# Antibody Fv design against an HTH marR-type domain-containing protein

The target is an HTH marR-type domain-containing protein from Actinomycetes.

Target sequence: MYKVTAPEETSEDRFFREFGGACAELRQAFARHVGMSAHRVQVLVRLRRGGETSHSDLRQALGVDGASVTRLVKELEAEGLAGRRLDPADNRYTLAALTPAGERLAADLERSHQEYQERLLDGVSTQEREAVLRVLRRVRANVTGQEKS

Starting Fv, numbered sequentially along each chain: VH: EVQLQESGPSLVKPSQTLSLTCSVTGDSVASGAWSWIRKFPGNKLEYMGYIWKREWTFYHPSLKSRISITRDTSKNQYYLQLNSVTTEDTATYYCAREPFDYWGQGTSVTVSS VL: DIVLTQSPATLSVTPGDSVSLSCRASQSIRSFLHWYQQKSHESPRLLIKYASTLASGIPSRFSGSGSGTDFTLSINSVETEDFGMYFCQQLFTDPSTFGGGTKLEIK

In silico complex, binder last:
Amino acid sequence: MYKVTAPEETSEDRFFREFGGACAELRQAFARHVGMSAHRVQVLVRLRRGGETSHSDLRQALGVDGASVTRLVKELEAEGLAGRRLDPADNRYTLAALTPAGERLAADLERSHQEYQERLLDGVSTQEREAVLRVLRRVRANVTGQEKS
Amino acid sequence: EVQLQESGPSLVKPSQTLSLTCSVTGDSVASGAWSWIRKFPGNKLEYMGYIWKREWTFYHPSLKSRISITRDTSKNQYYLQLNSVTTEDTATYYCAREPFDYWGQGTSVTVSS
Amino acid sequence: DIVLTQSPATLSVTPGDSVSLSCRASQSIRSFLHWYQQKSHESPRLLIKYASTLASGIPSRFSGSGSGTDFTLSINSVETEDFGMYFCQQLFTDPSTFGGGTKLEIK
């Protein structure tokens, strides 16, 4: 009987695993903190910031399939948090917008997110934040450069 | 200072249409959400609906077939129309600005033969 | 529709007493609850917005607390002008709804 051992992790592997893990953990933690799914929060915030928006624009902005966006918007409509109508300029498009109640919820979610971020950054200096920003910008630039080659 | 004032008839006969006006000063009815609320005898408050930007409206489901809320931005007024009234529509009617920081003084409406 | 249940229906007190009024929601409304005072022949007066924020011009003896389903309006040292009706209102979903009220009266 032999034991299966995990491959030794390089420092590069650890670096990117920490990125992915931190991002995933942050999204899940905030969703649990506010008691709703991450996509639901994203729809509410996107509609507050962008105003009346087509379902297709929501799909593109959120990177989710069309059935998921339609279901989320219908759920919000049933709760009185959003409304839907055909675009009067082009009946091929369905537009979504927040109700006054949805606006209040989205504003509250944005405030809660800001407060939550402040707590998550406790013990992280301005210098450390700027260093991380420089790293992230460089990595993103490297991705764009590799796509050209 | 935002002020709202209701006006309209104090007596309406059953089956007629109740029409009320809310006159607004200190703010524009073109922006924001503008509501109608009524208080029945016995102190029960009922939210009736609002008009919002781009003429979006919401009406309480129990009133949806009979209610209309509109506005006239040139007069800075918004309106309640309630069709086919009965004695159960007897109430004091208020206009209010969302999120309900400003209310009118209220107007008493009796529906009676 | 979200039902708001206020208790007690009537509260008889002497000026100087401290009191608490309850509003319970049939489902979570987070903190989207307003408290109002309404005296005879007057319109509702906003006291507390969003569960705990004192409205402009309201004396500090009024305070609000709670979230989710259970909310409390407290009046520290009731004054004679405080007698009247008190209502809660949820602004979480359409239709907005009101509680049945609590009458605060002199003992």

All structures here are computed, so every effect on binding is a prediction rather than a measurement.

## The heavy chain around target Pro100

The first mutant combines heavy-chain Tyr50Phe with light-chain Tyr50His, and its predicted effect is negative against the starting design, which remains the reference. The heavy-chain tyrosine rests on target Pro100, and the light-chain tyrosine on target Arg104. One mutation removes a hydroxyl and the other brings a smaller, more polar ring, but the mutant cannot be placed reliably enough to show which matters.

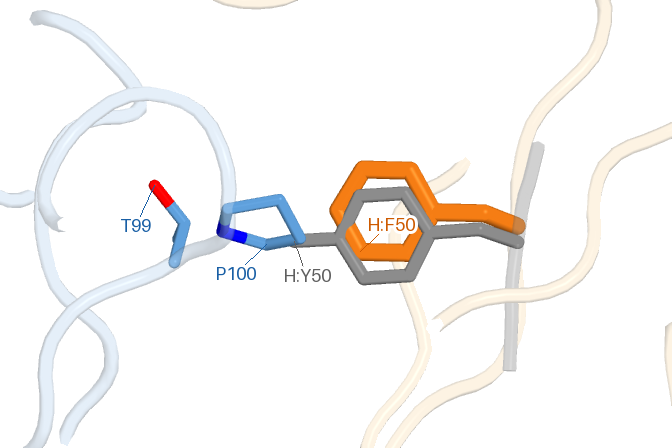
Heavy-chain Tyr50Phe beside target Thr99 and Pro100, with the old side chain in gray, the new one in orange and target residues in blue. The close-ups each come from a single predicted structure, whose polar contacts are dashed; a bond that most other predictions lack is treated as absent in the text.

Heavy-chain Trp52His with heavy-chain Glu98Gln is predicted to weaken binding. In the reference, Trp52 covers target Pro100 and Glu103, while Glu98 forms a salt bridge with target Arg104. The mutant's binding geometry is uncertain, though neutral glutamine cannot keep that charge pair, which is one plausible cost.

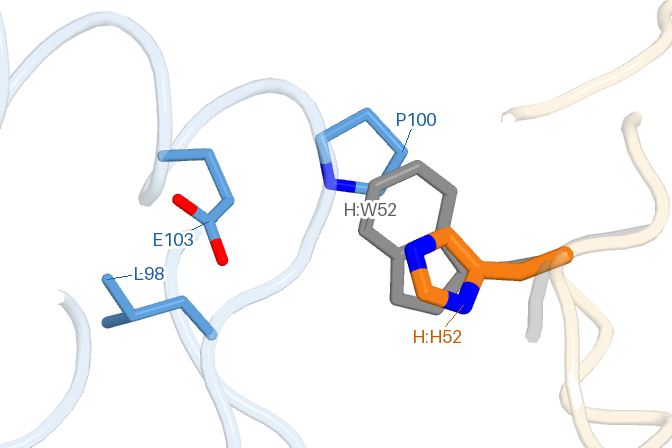
Heavy-chain Trp52His, overlaid on the reference pose, near target Leu98, Pro100 and Glu103.

## The helix bearing target Arg104 and its surroundings

Light-chain Phe32Val gives a predicted gain and becomes the reference. Phenylalanine lies against target Arg104, Leu105 and Asp108, and valine keeps the Arg104 and Asp108 contacts. Elsewhere, light-chain Asp94 gains a salt bridge to target Arg104, light-chain Tyr50 reaches target Ala107, and heavy-chain Arg54 settles against target Arg85. The smaller side chain may let neighboring loops fit the helix more closely.

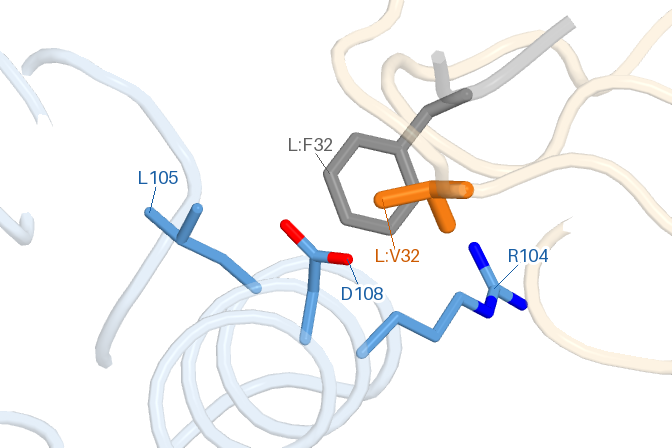
Light-chain Phe32Val with target Arg104, Leu105 and Asp108.

Pairing light-chain Tyr50Arg with light-chain Phe92Gly produces a large predicted loss. Tyr50 spans target Arg104, Ala107 and Asp108, whereas Phe92 only grazes target Ala101 and Leu105. No dependable model of this complex emerges. The new arginine could repel target Arg104, and glycine could loosen its loop.

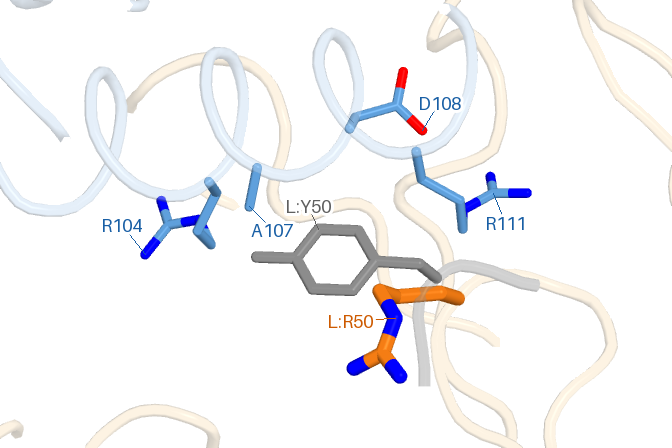
Light-chain Tyr50Arg facing target Arg104, Ala107, Asp108 and Arg111.

For heavy-chain Tyr50Trp with light-chain Leu91Ile, the predicted effect is strongly negative. Heavy-chain Tyr50 sits on target Pro100, and light-chain Leu91 both touches target Arg104 and hydrogen-bonds to it through the backbone. A larger ring might crowd the proline, or a beta-branched residue might disturb that bond, but the mutant's placement is too uncertain to tell.

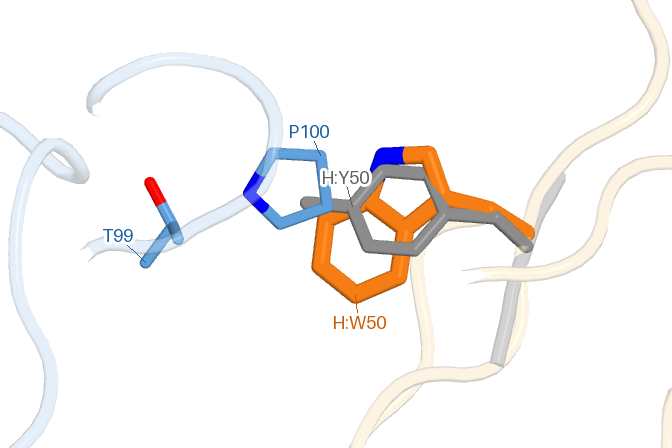
Heavy-chain Tyr50Trp next to target Thr99 and Pro100.

Light-chain Arg30Gly and light-chain Val32Leu together are predicted to weaken binding greatly. Arg30 normally hydrogen-bonds to the backbone of target Val34 and pairs with target Asp108, while Val32 contacts target Arg104 and Asp108. Glycine can supply neither arginine interaction, and leucine restores some of the bulk removed earlier. Either could explain why the mutant finds no convincing orientation.

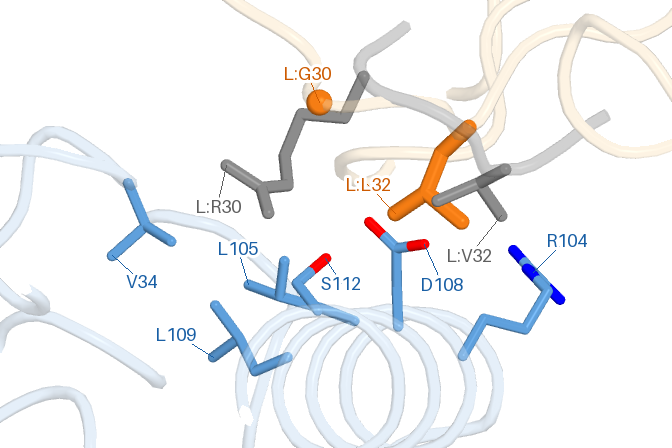
Light-chain Arg30Gly and Val32Leu among target Val34, Arg104, Leu105 and Asp108.

Heavy-chain Arg54Thr with light-chain Phe92Asp brings a large predicted loss. Arg54 makes a salt bridge to target Glu52 despite lying against the like-charged target Arg85. Threonine gives up that bridge, and aspartate puts a charge where Phe92 skims the nonpolar target Ala101 and Leu105. Both costs are inferred, since the new contacts cannot be assigned.

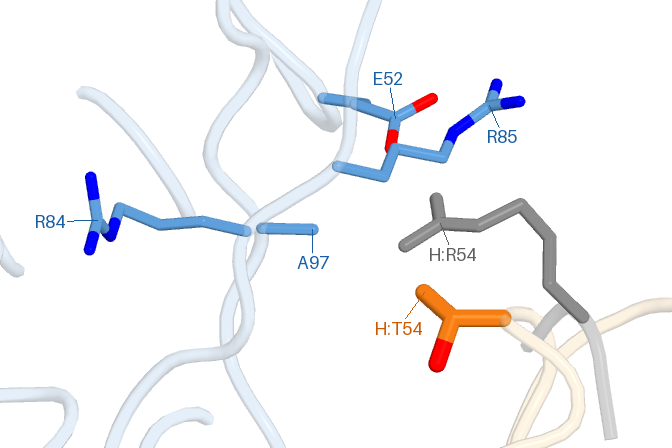
Heavy-chain Arg54Thr, overlaid on the reference pose, near target Glu52, Arg84, Arg85 and Ala97.

## Charges around target Arg104 and Asp108

Heavy-chain Glu98Asp with light-chain Ser96Val is predicted to strengthen binding, and both mutations enter the reference. The shorter acid keeps the salt bridge to target Arg104, and valine brushes that arginine where serine had no consistent contact. Light-chain Val32 and Tyr50 lose their packing against target Arg104, and Tyr50 also leaves target Ala107. The arginine may be better seated, but the contacts neither clearly explain the gain nor single out one mutation.

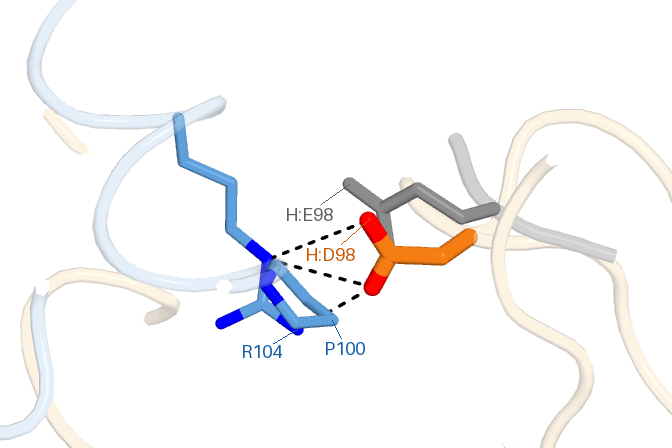
Heavy-chain Glu98Asp with target Pro100 and Arg104.

The predicted effect of light-chain Asp94Asn is strongly negative. Asp94 forms a salt bridge with target Arg104, and with asparagine there the Fv has no well-defined position on the target. Because the two side chains are nearly the same shape, the missing negative charge is the likely cause.

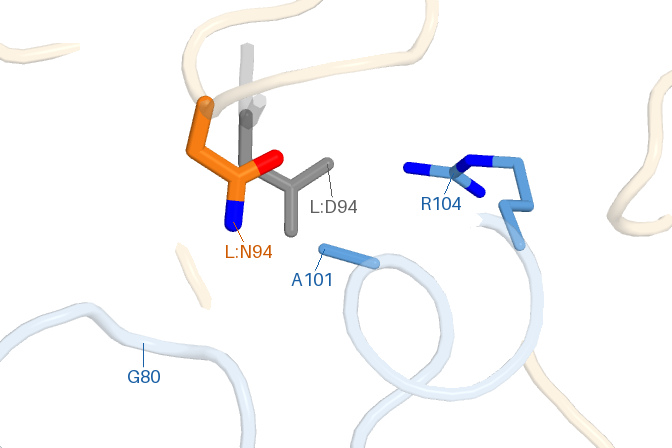
Light-chain Asp94Asn near target Gly80, Ala101 and Arg104.

Light-chain Ser31Arg leaves predicted binding about the same and is not kept. Serine scarcely reaches target Asp108 and Arg111, whereas arginine forms salt bridges with target Asp108 and Glu115 and a hydrogen bond with target Ser112. Light-chain Thr53 also gains a hydrogen bond to target Arg111. Repulsion between the new arginine and Arg111, plus the cost of stripping water from charges, may cancel these additions.

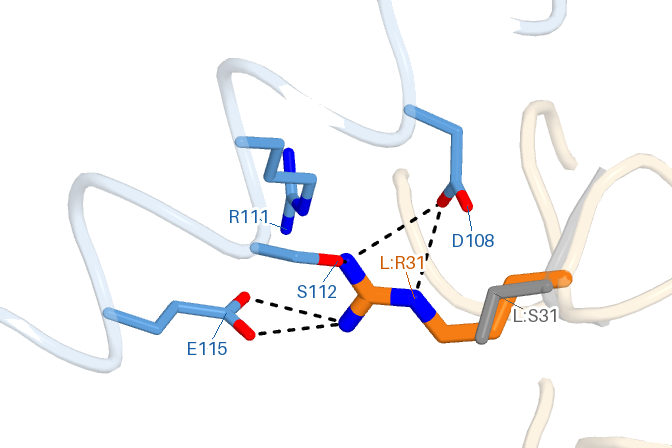
Light-chain Ser31Arg alongside target Asp108, Arg111, Ser112 and Glu115.

## The flanks near target Thr99 and Val34

Combining heavy-chain Trp52Gln with light-chain Tyr50Arg is predicted to weaken binding sharply. In this reference, Trp52 lies over target Leu98, Thr99 and Pro100, and Tyr50 over target Asp108 and Arg111. Both rings give way to flexible polar side chains, and no trustworthy arrangement results. Light-chain Arg50 may face repulsion from the helix's arginines, although neither mutant carrying it isolates its effect.

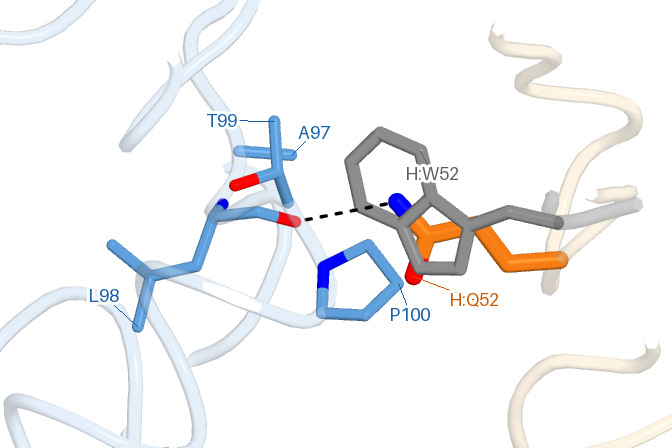
Heavy-chain Trp52Gln beside target Ala97, Leu98, Thr99 and Pro100.

Light-chain Arg30Phe gives a predicted loss. Arginine touches target Val34 and hydrogen-bonds to its backbone, while phenylalanine lies against target Met36 and Leu105. Light-chain Ser31, Val32 and Tyr50 pick up helix contacts, and heavy-chain Trp56 loses target Arg85. The new packing apparently does not make up for arginine's polar anchoring.

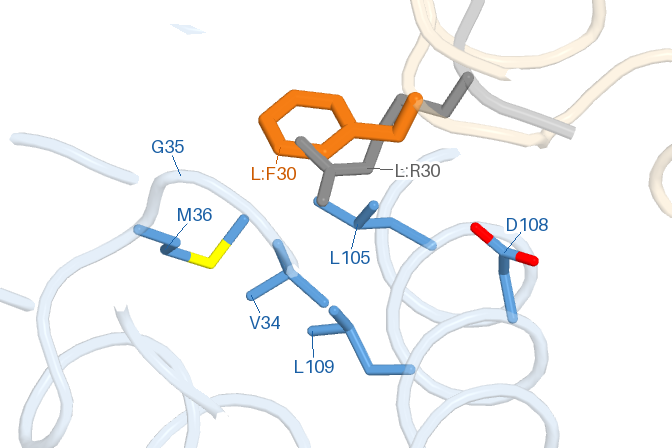
Light-chain Arg30Phe among target Val34, Met36, Leu105 and Asp108.

With heavy-chain Trp52Ser and light-chain Phe92Leu, the predicted effect is positive, and this mutant becomes the reference. Of tryptophan's contacts, serine retains only target Pro100. Leucine, like phenylalanine, just skims target Ala101 and Leu105. Heavy-chain Arg54 and Trp56 both stop packing against target Arg85, with Arg54 now lying against target Glu52 and Trp56 against target Ala97 and Thr99. Removing the large ring may let this heavy-chain loop resettle, but the light-chain mutation could also contribute.

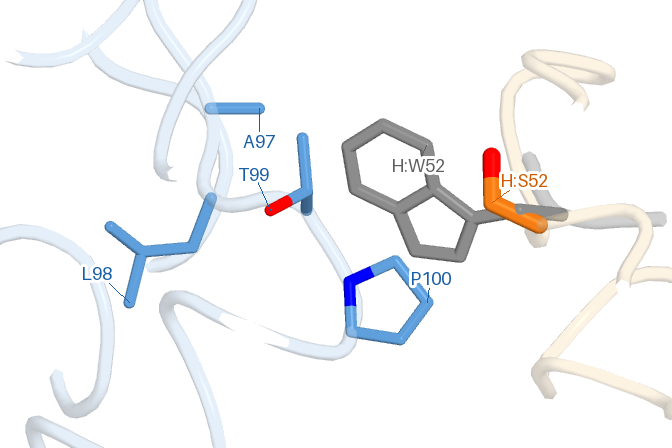
Heavy-chain Trp52Ser with target Ala97, Leu98, Thr99 and Pro100.

## The helix face at target Leu105, Asp108 and Arg111

Light-chain Arg30Lys plus light-chain Tyr50Trp yields a large predicted loss. Arginine holds the target Val34 backbone and target Asp108, whereas lysine makes no lasting contact, suggesting that positive charge alone is insufficient here. Tryptophan meets target Arg104 in place of tyrosine's partners, Asp108 and Arg111, so either mutation may be responsible.

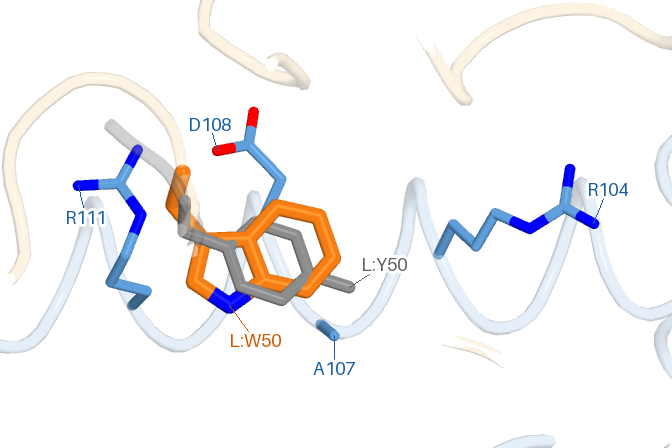
Light-chain Tyr50Trp facing target Arg104, Ala107, Asp108 and Arg111.

Light-chain Val32Gln is predicted to weaken binding. Valine sits against target Asp108, while glutamine makes only glancing contact with target Arg104, Leu105 and Asp108. The salt bridges from light-chain Arg30 to target Asp108 and from light-chain Asp94 to target Arg104 disappear. Heavy-chain Asp98 gains packing against target Arg104, but heavy-chain Arg54 loses it against target Glu52. As with phenylalanine, a side chain larger than valine seems to hinder its neighbors.

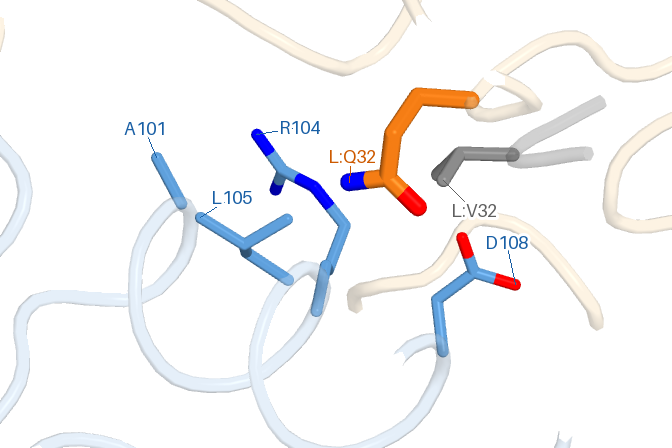
Light-chain Val32Gln near target Ala101, Arg104, Leu105 and Asp108.

For light-chain Ser31Asp, the predicted effect is strongly negative. Serine's faint contacts become a salt bridge with target Arg111 and a close approach to the like-charged target Asp108. Since arginine is tolerated here, repulsion from Asp108 probably matters more than attraction to Arg111.

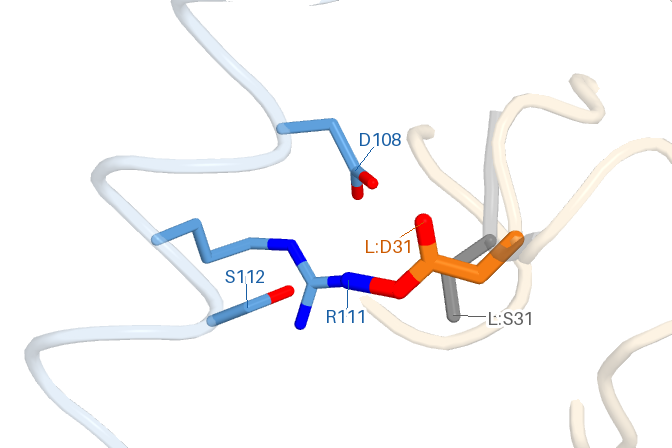
Light-chain Ser31Asp alongside target Asp108, Arg111 and Ser112.

Heavy-chain Asp98Glu with light-chain Leu92Arg results in a predicted loss. Glutamate keeps the salt bridge to target Arg104 and adds contact with target Pro100. Arginine presses against target Leu105, which leucine only grazed, and light-chain Arg30 gains a hydrogen bond to target Ser112. These added contacts do not account for the loss.

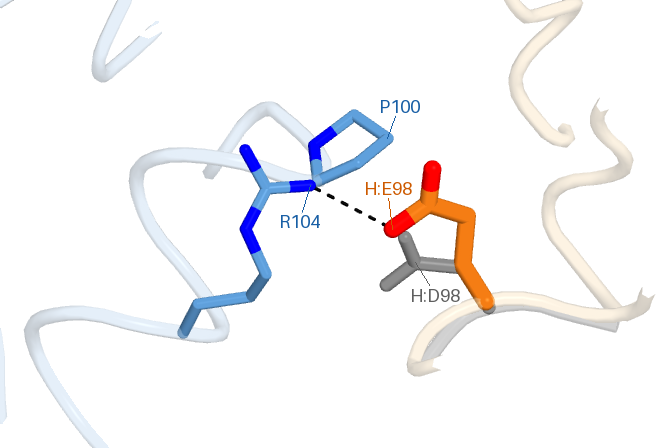
Heavy-chain Asp98Glu with target Pro100 and Arg104.

## The whole interface

The best design carries heavy-chain Trp52Ser and Glu98Asp with light-chain Phe32Val, Phe92Leu and Ser96Val. It shows a large predicted gain over the start, and its interface is modeled with moderate confidence.

Final Fv: VH: EVQLQESGPSLVKPSQTLSLTCSVTGDSVASGAWSWIRKFPGNKLEYMGYISKREWTFYHPSLKSRISITRDTSKNQYYLQLNSVTTEDTATYYCARDPFDYWGQGTSVTVSS VL: DIVLTQSPATLSVTPGDSVSLSCRASQSIRSVLHWYQQKSHESPRLLIKYASTLASGIPSRFSGSGSGTDFTLSINSVETEDFGMYFCQQLLTDPVTFGGGTKLEIK

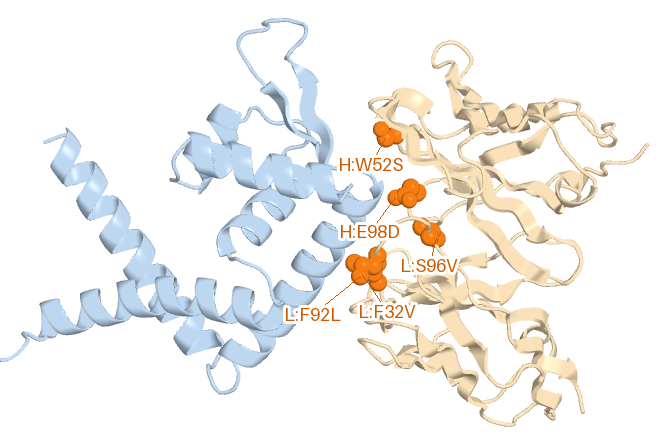
The final complex, with the target in pale blue, the Fv in pale orange and side chains that differ from the start as orange spheres.

The predictions favor surrounding target Arg104 with acids at light-chain 94 and heavy-chain 98, supported by the backbone of light-chain Leu91 and packing from heavy-chain Pro99. Of these, only Asp94 is tested alone. Near target Asp108, they favor a compact valine at light-chain 32 and an arginine at light-chain 30 that also reaches the target Val34 backbone.

Other preferences rest on paired mutations and are less certain: tyrosine at position 50 of both chains, heavy-chain Arg54 opposite target Glu52, and a nonpolar residue at light-chain 92. A small serine at heavy-chain 52 appears sufficient beside target Pro100, with heavy-chain Trp56 covering target Gly83, Ala97 and Thr99.

The predictions argue against neutralizing the partners of target Arg104, placing an acid at light-chain 31, enlarging light-chain Val32 or replacing light-chain Arg30. Preserving this polar network is expected to matter more than simply adding contacts.